Side-chain swaps in a nanobody against a DsrE/DsrF-like protein

The target was a bacterial protein of the DsrE/DsrF-like family: MTTKPKDGVFIHVSRGAESAQRVLMALTLAEKMSENKDVLLFFDIKGVEVPLKDAESIELKSFESSQTLLTRLIEKGVSICICPMCLKAADLTPESLLPGVRLAEKEAFFEFTQGRILSLDY

The starting nanobody, numbered sequentially along its chain, was: EVQLVESGGGLVQPGRSLTLSCAASGFTFSIDYMGWYRQAPGKQRELVAAIVRKTPVYADSVKGRFTISRDNAKNSIYLQMNSLRPEDTALYYCAARDSASPYRLYWGQGTQVTVSS

In silico complex, binder last:
Amino acid sequence: MTTKPKDGVFIHVSRGAESAQRVLMALTLAEKMSENKDVLLFFDIKGVEVPLKDAESIELKSFESSQTLLTRLIEKGVSICICPMCLKAADLTPESLLPGVRLAEKEAFFEFTQGRILSLDY
Amino acid sequence: EVQLVESGGGLVQPGRSLTLSCAASGFTFSIDYMGWYRQAPGKQRELVAAIVRKTPVYADSVKGRFTISRDNAKNSIYLQMNSLRPEDTALYYCAARDSASPYRLYWGQGTQVTVSS
């Protein structure tokens, strides 16, 4: 732990396929921001349906698909987490998640948010 | 203190091979992501290869030429680089994620690879 908290970007996605452009914008921006910044991508509410093994890819003209974007985010080590309560409320288990997606953890979230955080909500 | 130390860079002729190593120390829990990135002067840092959990992934530009491997007992990863080309010239960085701070990557200082006649 340094004497100065680290800055970061928090990208919150609470929408799913019903708001395709919001989801795809969030994923696109997460990748772009990750080029030079620490990014935490967090899914809750309807967003829990997005980072699943069996989720249909979200498609929209002029955007890369959610499947393509999520794959690259995971390969680049971008941190992706999901609300455990929302996952349970959707009758899903951690086995449903894409490899590399984690359950949100309070301690890790508090560690990430110690510095100056840009928060983007979709 | 968490540290990542890269080694194995150098000057080599096109077509030759190099092996890069990255040793992780100071991690208190298992490492769930390790990867290699590179950055050429004036360019953005780009993914070269990574191990996501247990699965290796590669950038298209290095598939078939580079192989990533991991030694969990030593908390180390390796990048075998075969058939090197001038365009592989870059500063190569190791990155890793500690399960104790799972929302951030740690970065090494980099090791220079120069491929030139």
């Amino acid at each position: 732990m340094t004497t100065k908290p680290k800055d970061g970007v928090f990208i919150h996605v609470s929408r799913g396929a019903e708001s395709a452009q919001r989801v795809l914008m969030a994923l696109t921006l997460a990748e772009k921001m990750s080029e030079n910044k620490d990014v935490l991508l967090f899914f809750d509410i309807k967003g829990v349906e997005v980072p699943l093994k069996d989720a249909e890819s979200i498609e929209l003209k002029s955007f890369e698909s959610s499947q393509t974007l999520l794959t690259r985010l995971i390969e680049k080590g971008v941190s992706i987490c999901i609300c455990p309560m929302c996952l349970k409320a959707a009758d899903l288990t951690p086995e449903s998640l894409l490899p590399g997606v984690r359950l949100a953890e309070k301690e890790a979230f508090f560690e990430f948010t110690q510095g100056r955080i840009l928060s983007l909500d979709y | 203190e968490v540290q990542l130390v890269e080694s194995g860079g150098g000057l080599v002729q096109p077509g030759r091979s190099l092996t890069l190593s990255c040793a992780a120390s100071g991690f208190t829990f298992s490492i769930d992501y390790m990867g290699w990135y590179r950055q050429a002067p004036g360019k953005q840092r780009e993914l070269v290869a990574a191990i996501v959990r247990k699965t290796p992934v590669y950038a298209d530009s290095v598939k078939g030429r580079f192989t990533i491997s991991r030694d969990n007992a030593k908390n180390s990863i390796y990048l075998q680089m075969n058939s090197l080309r001038p365009e592989d010239t870059a500063l190569y960085y190791c990155a890793a994620r500690d399960s104790a701070s799972p929302y951030r990557l740690y970065w090494g200082q980099g090791t220079q690879v120069t491929v030139s006649s």

All structures and outcomes described here were computed, and none was measured in a binding experiment.

The first mutant changed S to T at position 101, in the nanobody's CDR3 loop, where the serine grazed target E111. It scored far below the starting design, which remained the current lead. No reliable pose emerged, and so faint a contact did not explain the drop.

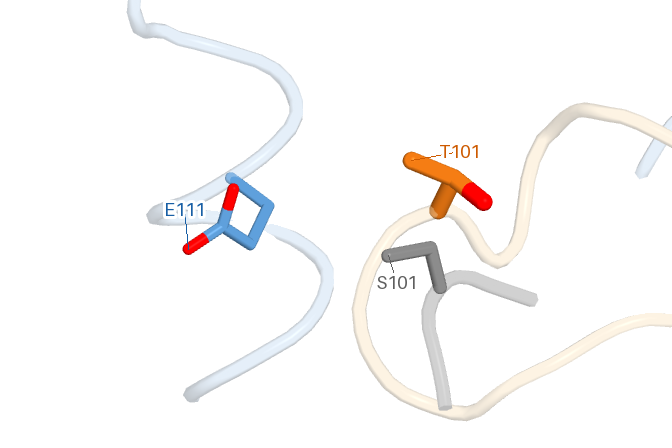
S to T at position 101 is shown beside target E111, with the old side chain gray, the new one orange and the target blue. Only one of the repeated predictions is pictured each time, with dashes for its possible hydrogen bonds; the text follows the consensus of the predictions, so the two can differ.

Three swaps came together next: Y to W at position 33, Y to Q at 103 and R to E at 104. In CDR1, Y33 lay against target E75, K76 and G77. In CDR3, Y103 filled a largely hydrophobic target patch including L40, C81, A108 and F109, while R104 formed a salt bridge with target D38. The mutant was predicted to bind far more weakly. Its placement was uncertain, though a glutamate facing D38 would plausibly be repelled.

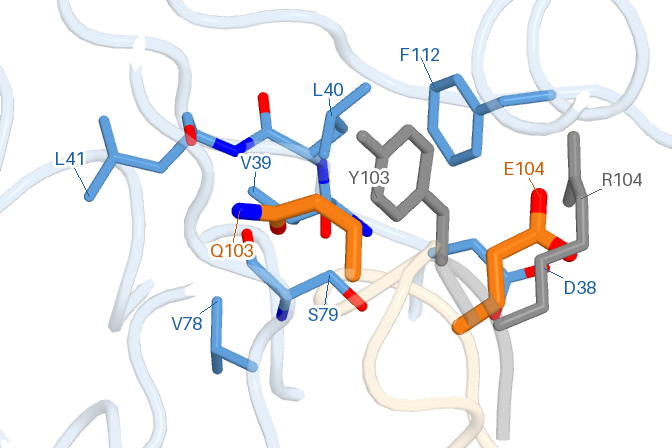
Y to Q at 103 and R to E at 104 are overlaid on the earlier pose near target D38, L40 and F112.

Another mutant combined R to Y at position 53, Y to L at 103 and R to Y at 104. Besides the same CDR3 pair, it replaced a CDR2 arginine that skimmed target P99 and G100. It ranked far lower and had no dependable pose. Losing the ring at 103 or the charge at 104 may have contributed.

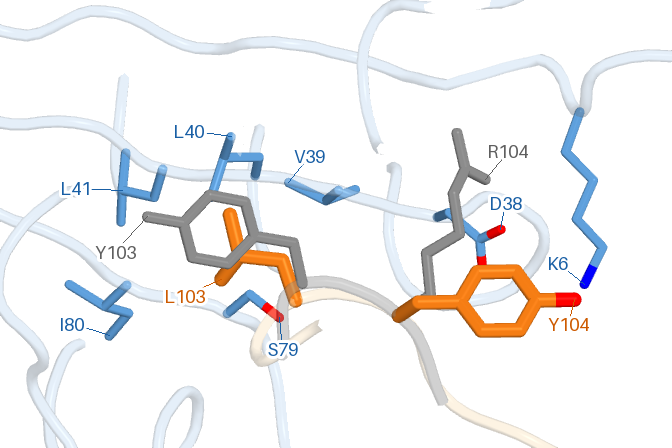
Y to L at 103 and R to Y at 104 are overlaid on the earlier pose near target D38, L40 and S79.

S to T at position 99 was paired with R to K at 104. S99 brushed target R102, and R104 supplemented its salt bridge with hydrogen bonds to the target backbone at K6, D7 and F112. The pair was predicted to impair binding greatly, leaving the complex ill-defined. Lysine kept the charge but probably could not reproduce the hydrogen bonding of arginine's broad guanidinium group.

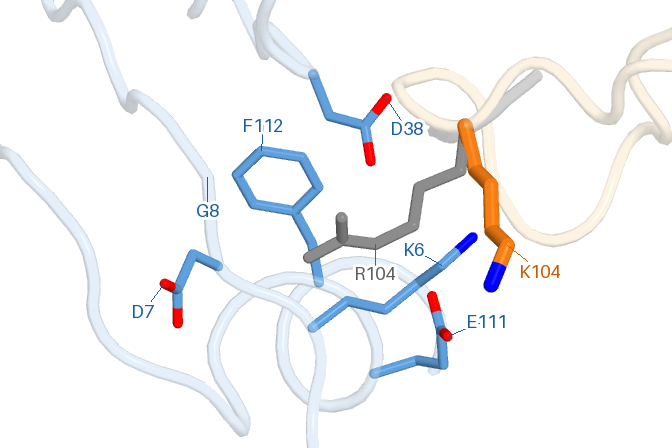
R to K at 104 is overlaid on the earlier pose near target K6, D7, D38 and F112.

L to Y at position 105 altered a CDR3 residue in light contact with target K76 and G77. This mutant scored far below the current lead. Without a trustworthy pose, crowding by the larger ring remained a conjecture.

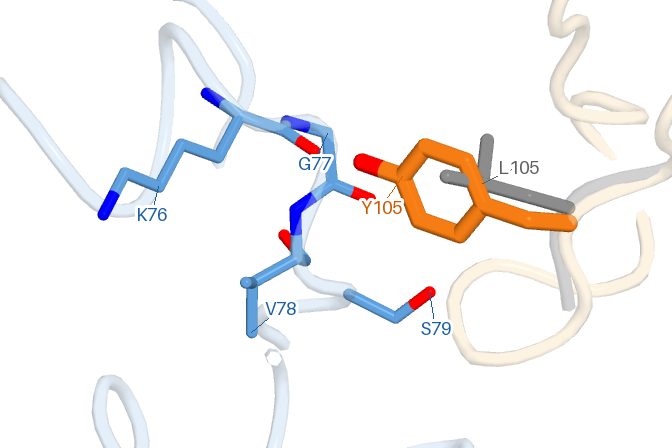
L to Y at 105 is overlaid on the earlier pose near target K76 and G77.

R to F at position 97 replaced a CDR3 arginine that hydrogen-bonded to the backbone of target G77. A much weaker binder was expected, and its position on the target was unresolved. A phenylalanine side chain cannot donate that bond, which may account for the loss.

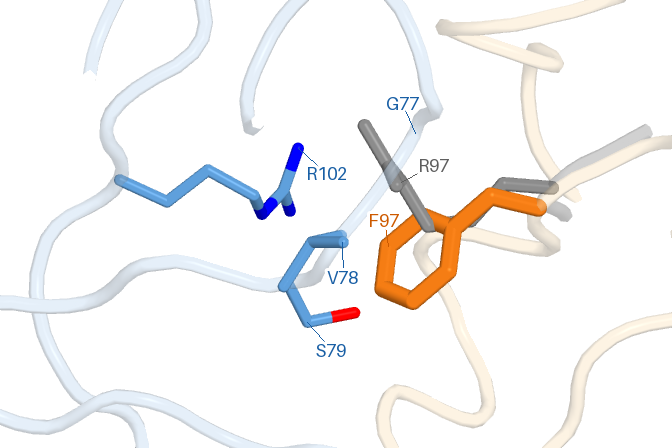
R to F at 97 is overlaid on the earlier pose near target G77, S79 and R102.

R to D at position 53 reversed the charge of the residue skimming target P99 and G100. The mutant was predicted to bind far more tightly and became the current lead. Aspartate touched those residues just as lightly, so its direct contacts did not explain the gain. A negative charge may have better suited the neighborhood of target R102.

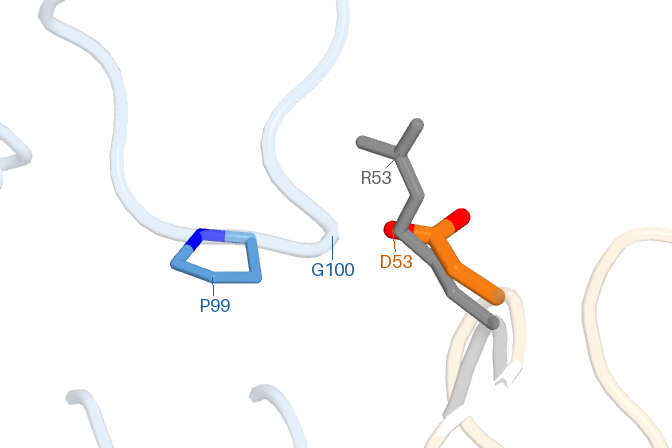
R to D at 53 is shown with target P99 and G100.

On this background, V to W at position 52 accompanied S to K at 101. V52, in CDR2, rested on target I74, and S101 now hydrogen-bonded to target E111. The mutant ranked far lower. W52 reached target E75 as well as I74, and K101 formed a salt bridge with E111, but Y103 lost its backbone hydrogen bond to target S79. The larger side chains may have gained local contacts by shifting the rest of the interface.

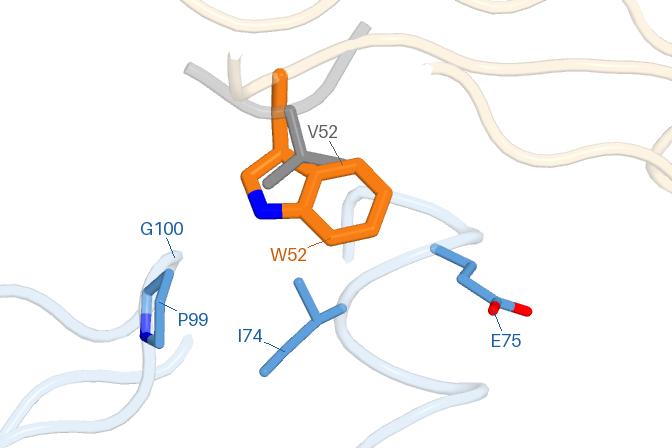
V to W at 52 is shown with target I74 and E75.

S to T at position 101 was then tried alone in the current lead, where the serine bonded to target E111. It was predicted to impair binding. Threonine found no lasting partner, and Y103 traded its backbone bond with target S79 for one with target V39, suggesting that the loop had slipped.

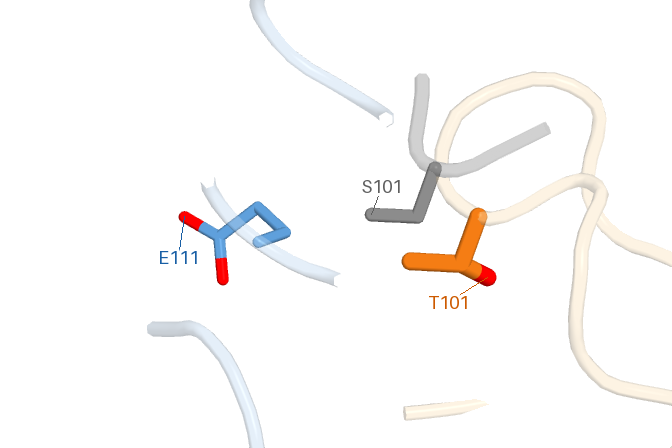
S to T at 101 is shown with target E111.

The next mutant carried V to L at position 52, S to T at 101 and L to W at 105, whose old side chains met target I74, E111 and G77, respectively. It scored far below the current lead and could not be placed reliably. No swap could be singled out, although an aromatic residue at 105 had also fared badly alone.

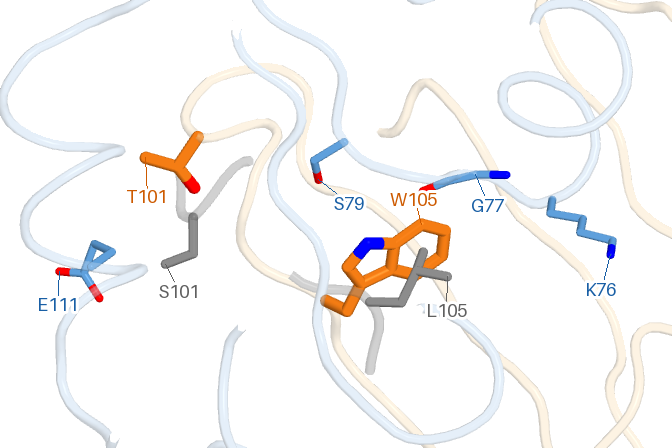
L to W at 105 and S to T at 101 are shown with target K76, G77 and E111.

V to N at position 52 came with R to T at 97 and R to F at 104. V52 touched target I74, R97 now bonded to target G77 and S79, and R104 paired with target D38. Predicted binding was much weaker, with no settled pose. Removing both arginines probably stripped CDR3 of much of its polar attachment.

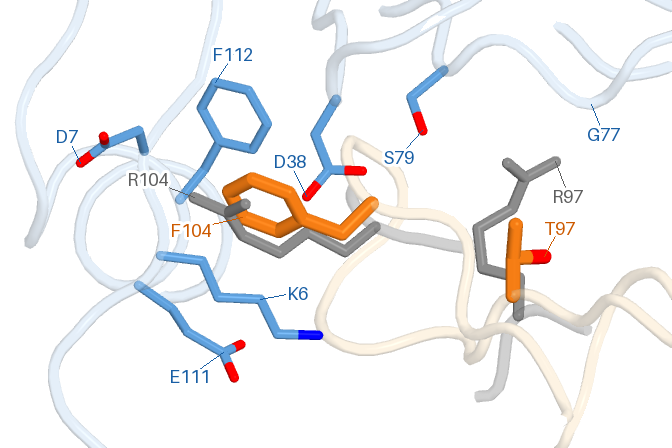
R to F at 104 and R to T at 97 are overlaid on the earlier pose near target D38, G77 and S79.

Y to F at position 103 was combined with R to N at 104. The tyrosine hydroxyl bonded to the backbone of target E105, while the arginine engaged target D38 and F112. This mutant ranked far lower, and its geometry was uncertain. Keeping the ring was evidently insufficient, but the hydroxyl's value could not be separated from the arginine's.

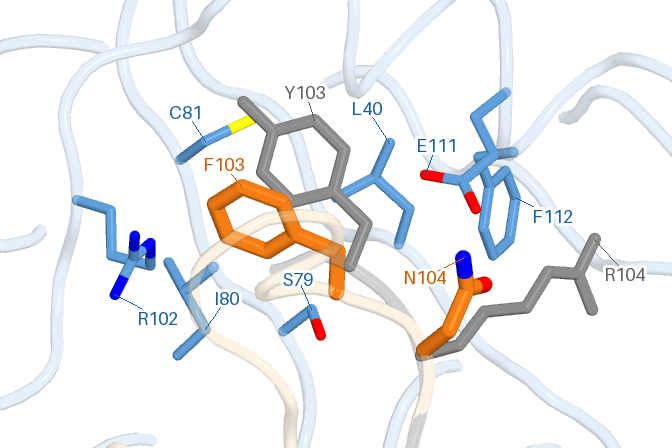
Y to F at 103 and R to N at 104 are overlaid on the earlier pose near target L40, S79 and F112.

S to P at position 99, beside target R102, was joined by R to K at 104, opposite target D38. The result was expected to be a far weaker binder, and no convincing complex emerged. Lysine again may have been a poor substitute, and proline may also have constrained the loop.

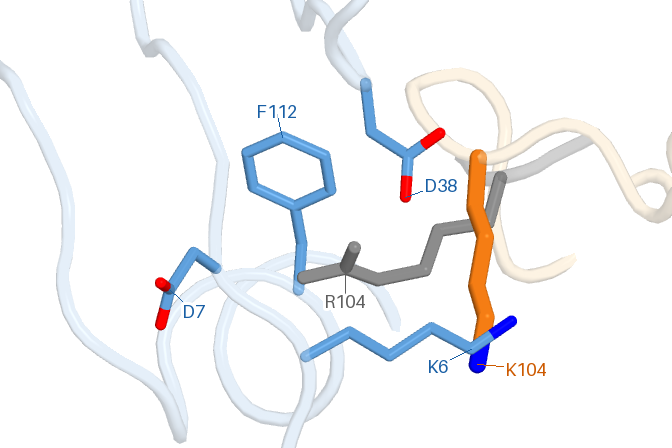
R to K at 104 is overlaid on the earlier pose near target K6, D7, D38 and F112.

Y to N at position 33 replaced the ring that covered target E75 through G77 and hydrogen-bonded to that stretch of backbone. The mutant scored far below the current lead. Asparagine merely grazed target R102, and the salt bridge from nanobody D32 to R102 disappeared. The tyrosine therefore seemed both to supply contact surface and to help position its neighbor.

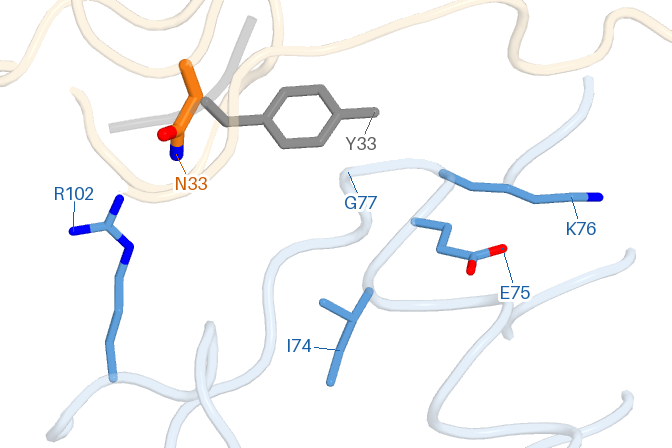
Y to N at 33 is shown with target E75, K76, G77 and R102.

Y to L at position 33 changed the same ring, this time with P to E at 102, where the CDR3 proline rested against target R102 and A108. The swaps were predicted to impair binding severely. No clear pose was available, but leucine, like asparagine, presumably lacked tyrosine's reach and flat face.

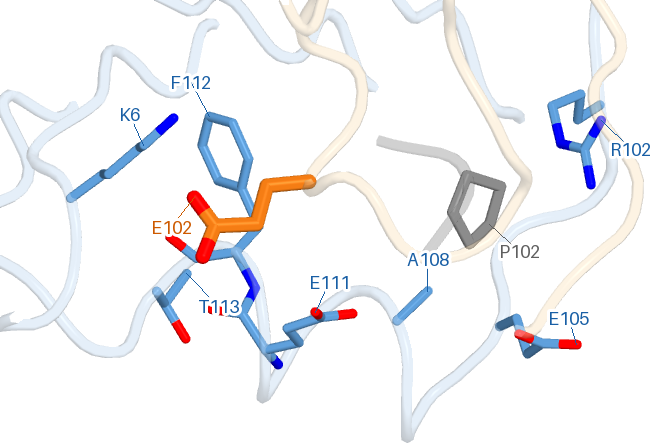
P to E at 102 is overlaid on the earlier pose near target R102, E105, A108 and E111.

A further mutant had A to I at position 100, P to A at 102 and R to K at 104. A100 had no regular partner, P102 met target R102 and A108, and R104 held target D38 and the nearby backbone. It ranked far lower. I100 and A102 made only glancing contacts. K104 still lay against target D38 and F112 but made neither the salt bridge nor the backbone bonds, supporting the inference that charge alone was insufficient there.

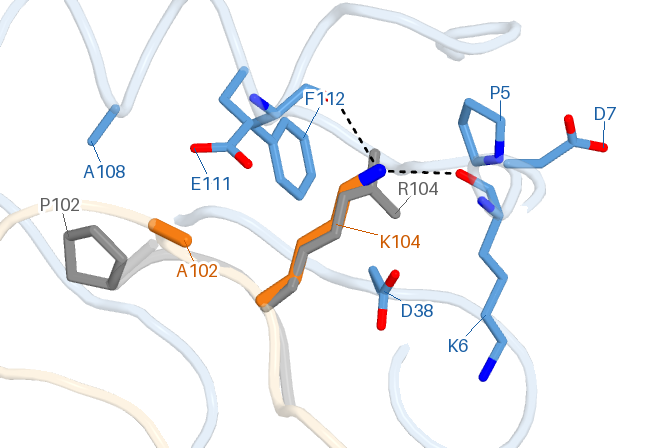
R to K at 104 and P to A at 102 are shown with target D38, A108, E111 and F112.

S to V at position 99, S to T at 101 and P to N at 102 were made together. S99 brushed target R102, S101 bonded to target E111, and P102 leaned on target R102 and A108. The mutant scored above the current lead and replaced it. V99 settled against target R102 and T101 against target E107, while nanobody N102 only skimmed the surface. Elsewhere, D53 gained a salt bridge with target R102, and R104 exchanged a backbone bond at target D7 for one at Q114. Since T101 had been unfavorable alone, its effect probably depended on its loop neighbors.

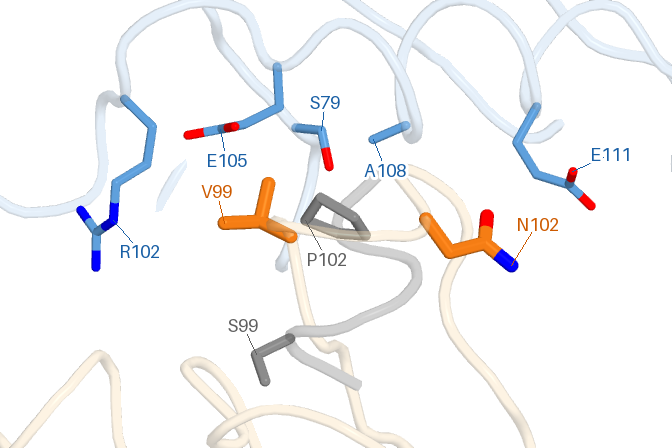
P to N at 102 and S to V at 99 are shown with target R102, A108 and E111.

V to S at position 99 then restored the serine, alongside A to K at 100. The valine had rested on target R102, and the alanine had lightly touched target E105, E107 and A108. This mutant was predicted to bind more tightly and was carried forward. K100 lay against target E105 and formed a salt bridge with it, whereas S99 made only faint contacts and Y103 lost touch with target F112. The new charge pair was the likeliest benefit, though it was not tested alone.

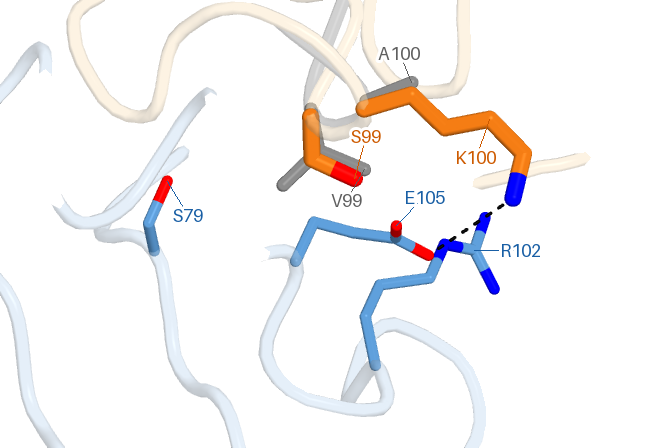
V to S at 99 and A to K at 100 are shown with target R102 and E105.

Y to N at position 103 replaced the ring seated among target L40, S79, C81, A108 and F109. The mutant was expected to be a much weaker binder. Asparagine made new hydrogen bonds to target S79, R102 and A108 but no longer reached C81 or F109, and nanobody D53 lost its salt bridge. Extra polar bonds apparently could not compensate for leaving a hydrophobic patch partly empty.

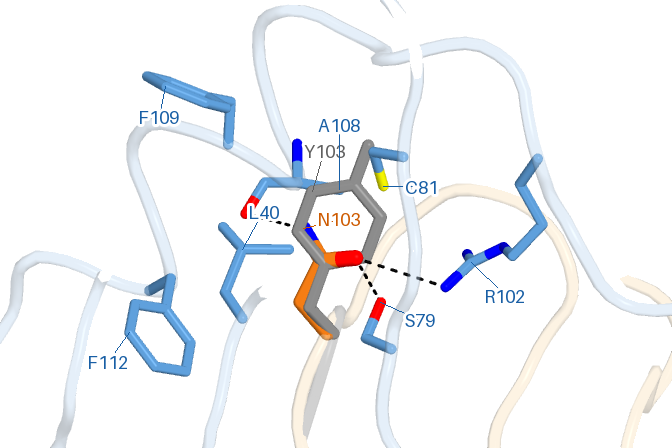
Y to N at 103 is shown with target L40, S79, C81, A108 and F109.

The best design overall differed from the start by D53, K100, T101 and N102, and was predicted to bind far more tightly, with a confidently modelled interface: EVQLVESGGGLVQPGRSLTLSCAASGFTFSIDYMGWYRQAPGKQRELVAAIVDKTPVYADSVKGRFTISRDNAKNSIYLQMNSLRPEDTALYYCAARDSKTNYRLYWGQGTQVTVSS

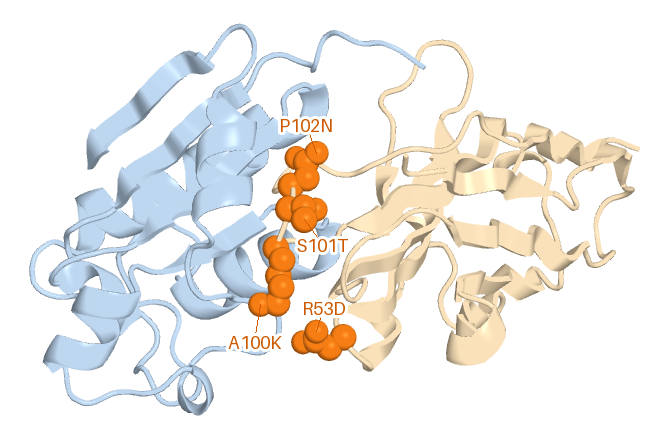
The whole final complex is shown with the target pale blue, the nanobody pale orange and the changed side chains as orange spheres.

The predictions favored a binder built around tyrosines and arginines: Y33 across target E75 to G77, Y103 in the hydrophobic patch, R97 bonding to target G77 and S79, and R104 engaging target D38 and the surrounding backbone. Single swaps supported the first three, while R104 was replaced only in combinations, all of which ranked far lower. Around this core, the predictions favored complementary charges, with D32 and D53 facing target R102 and K100 facing target E105. They disfavored smaller side chains in place of either tyrosine, lysine as a stand-in at 104, aromatic residues at 105, and threonine at 101 as a lone swap.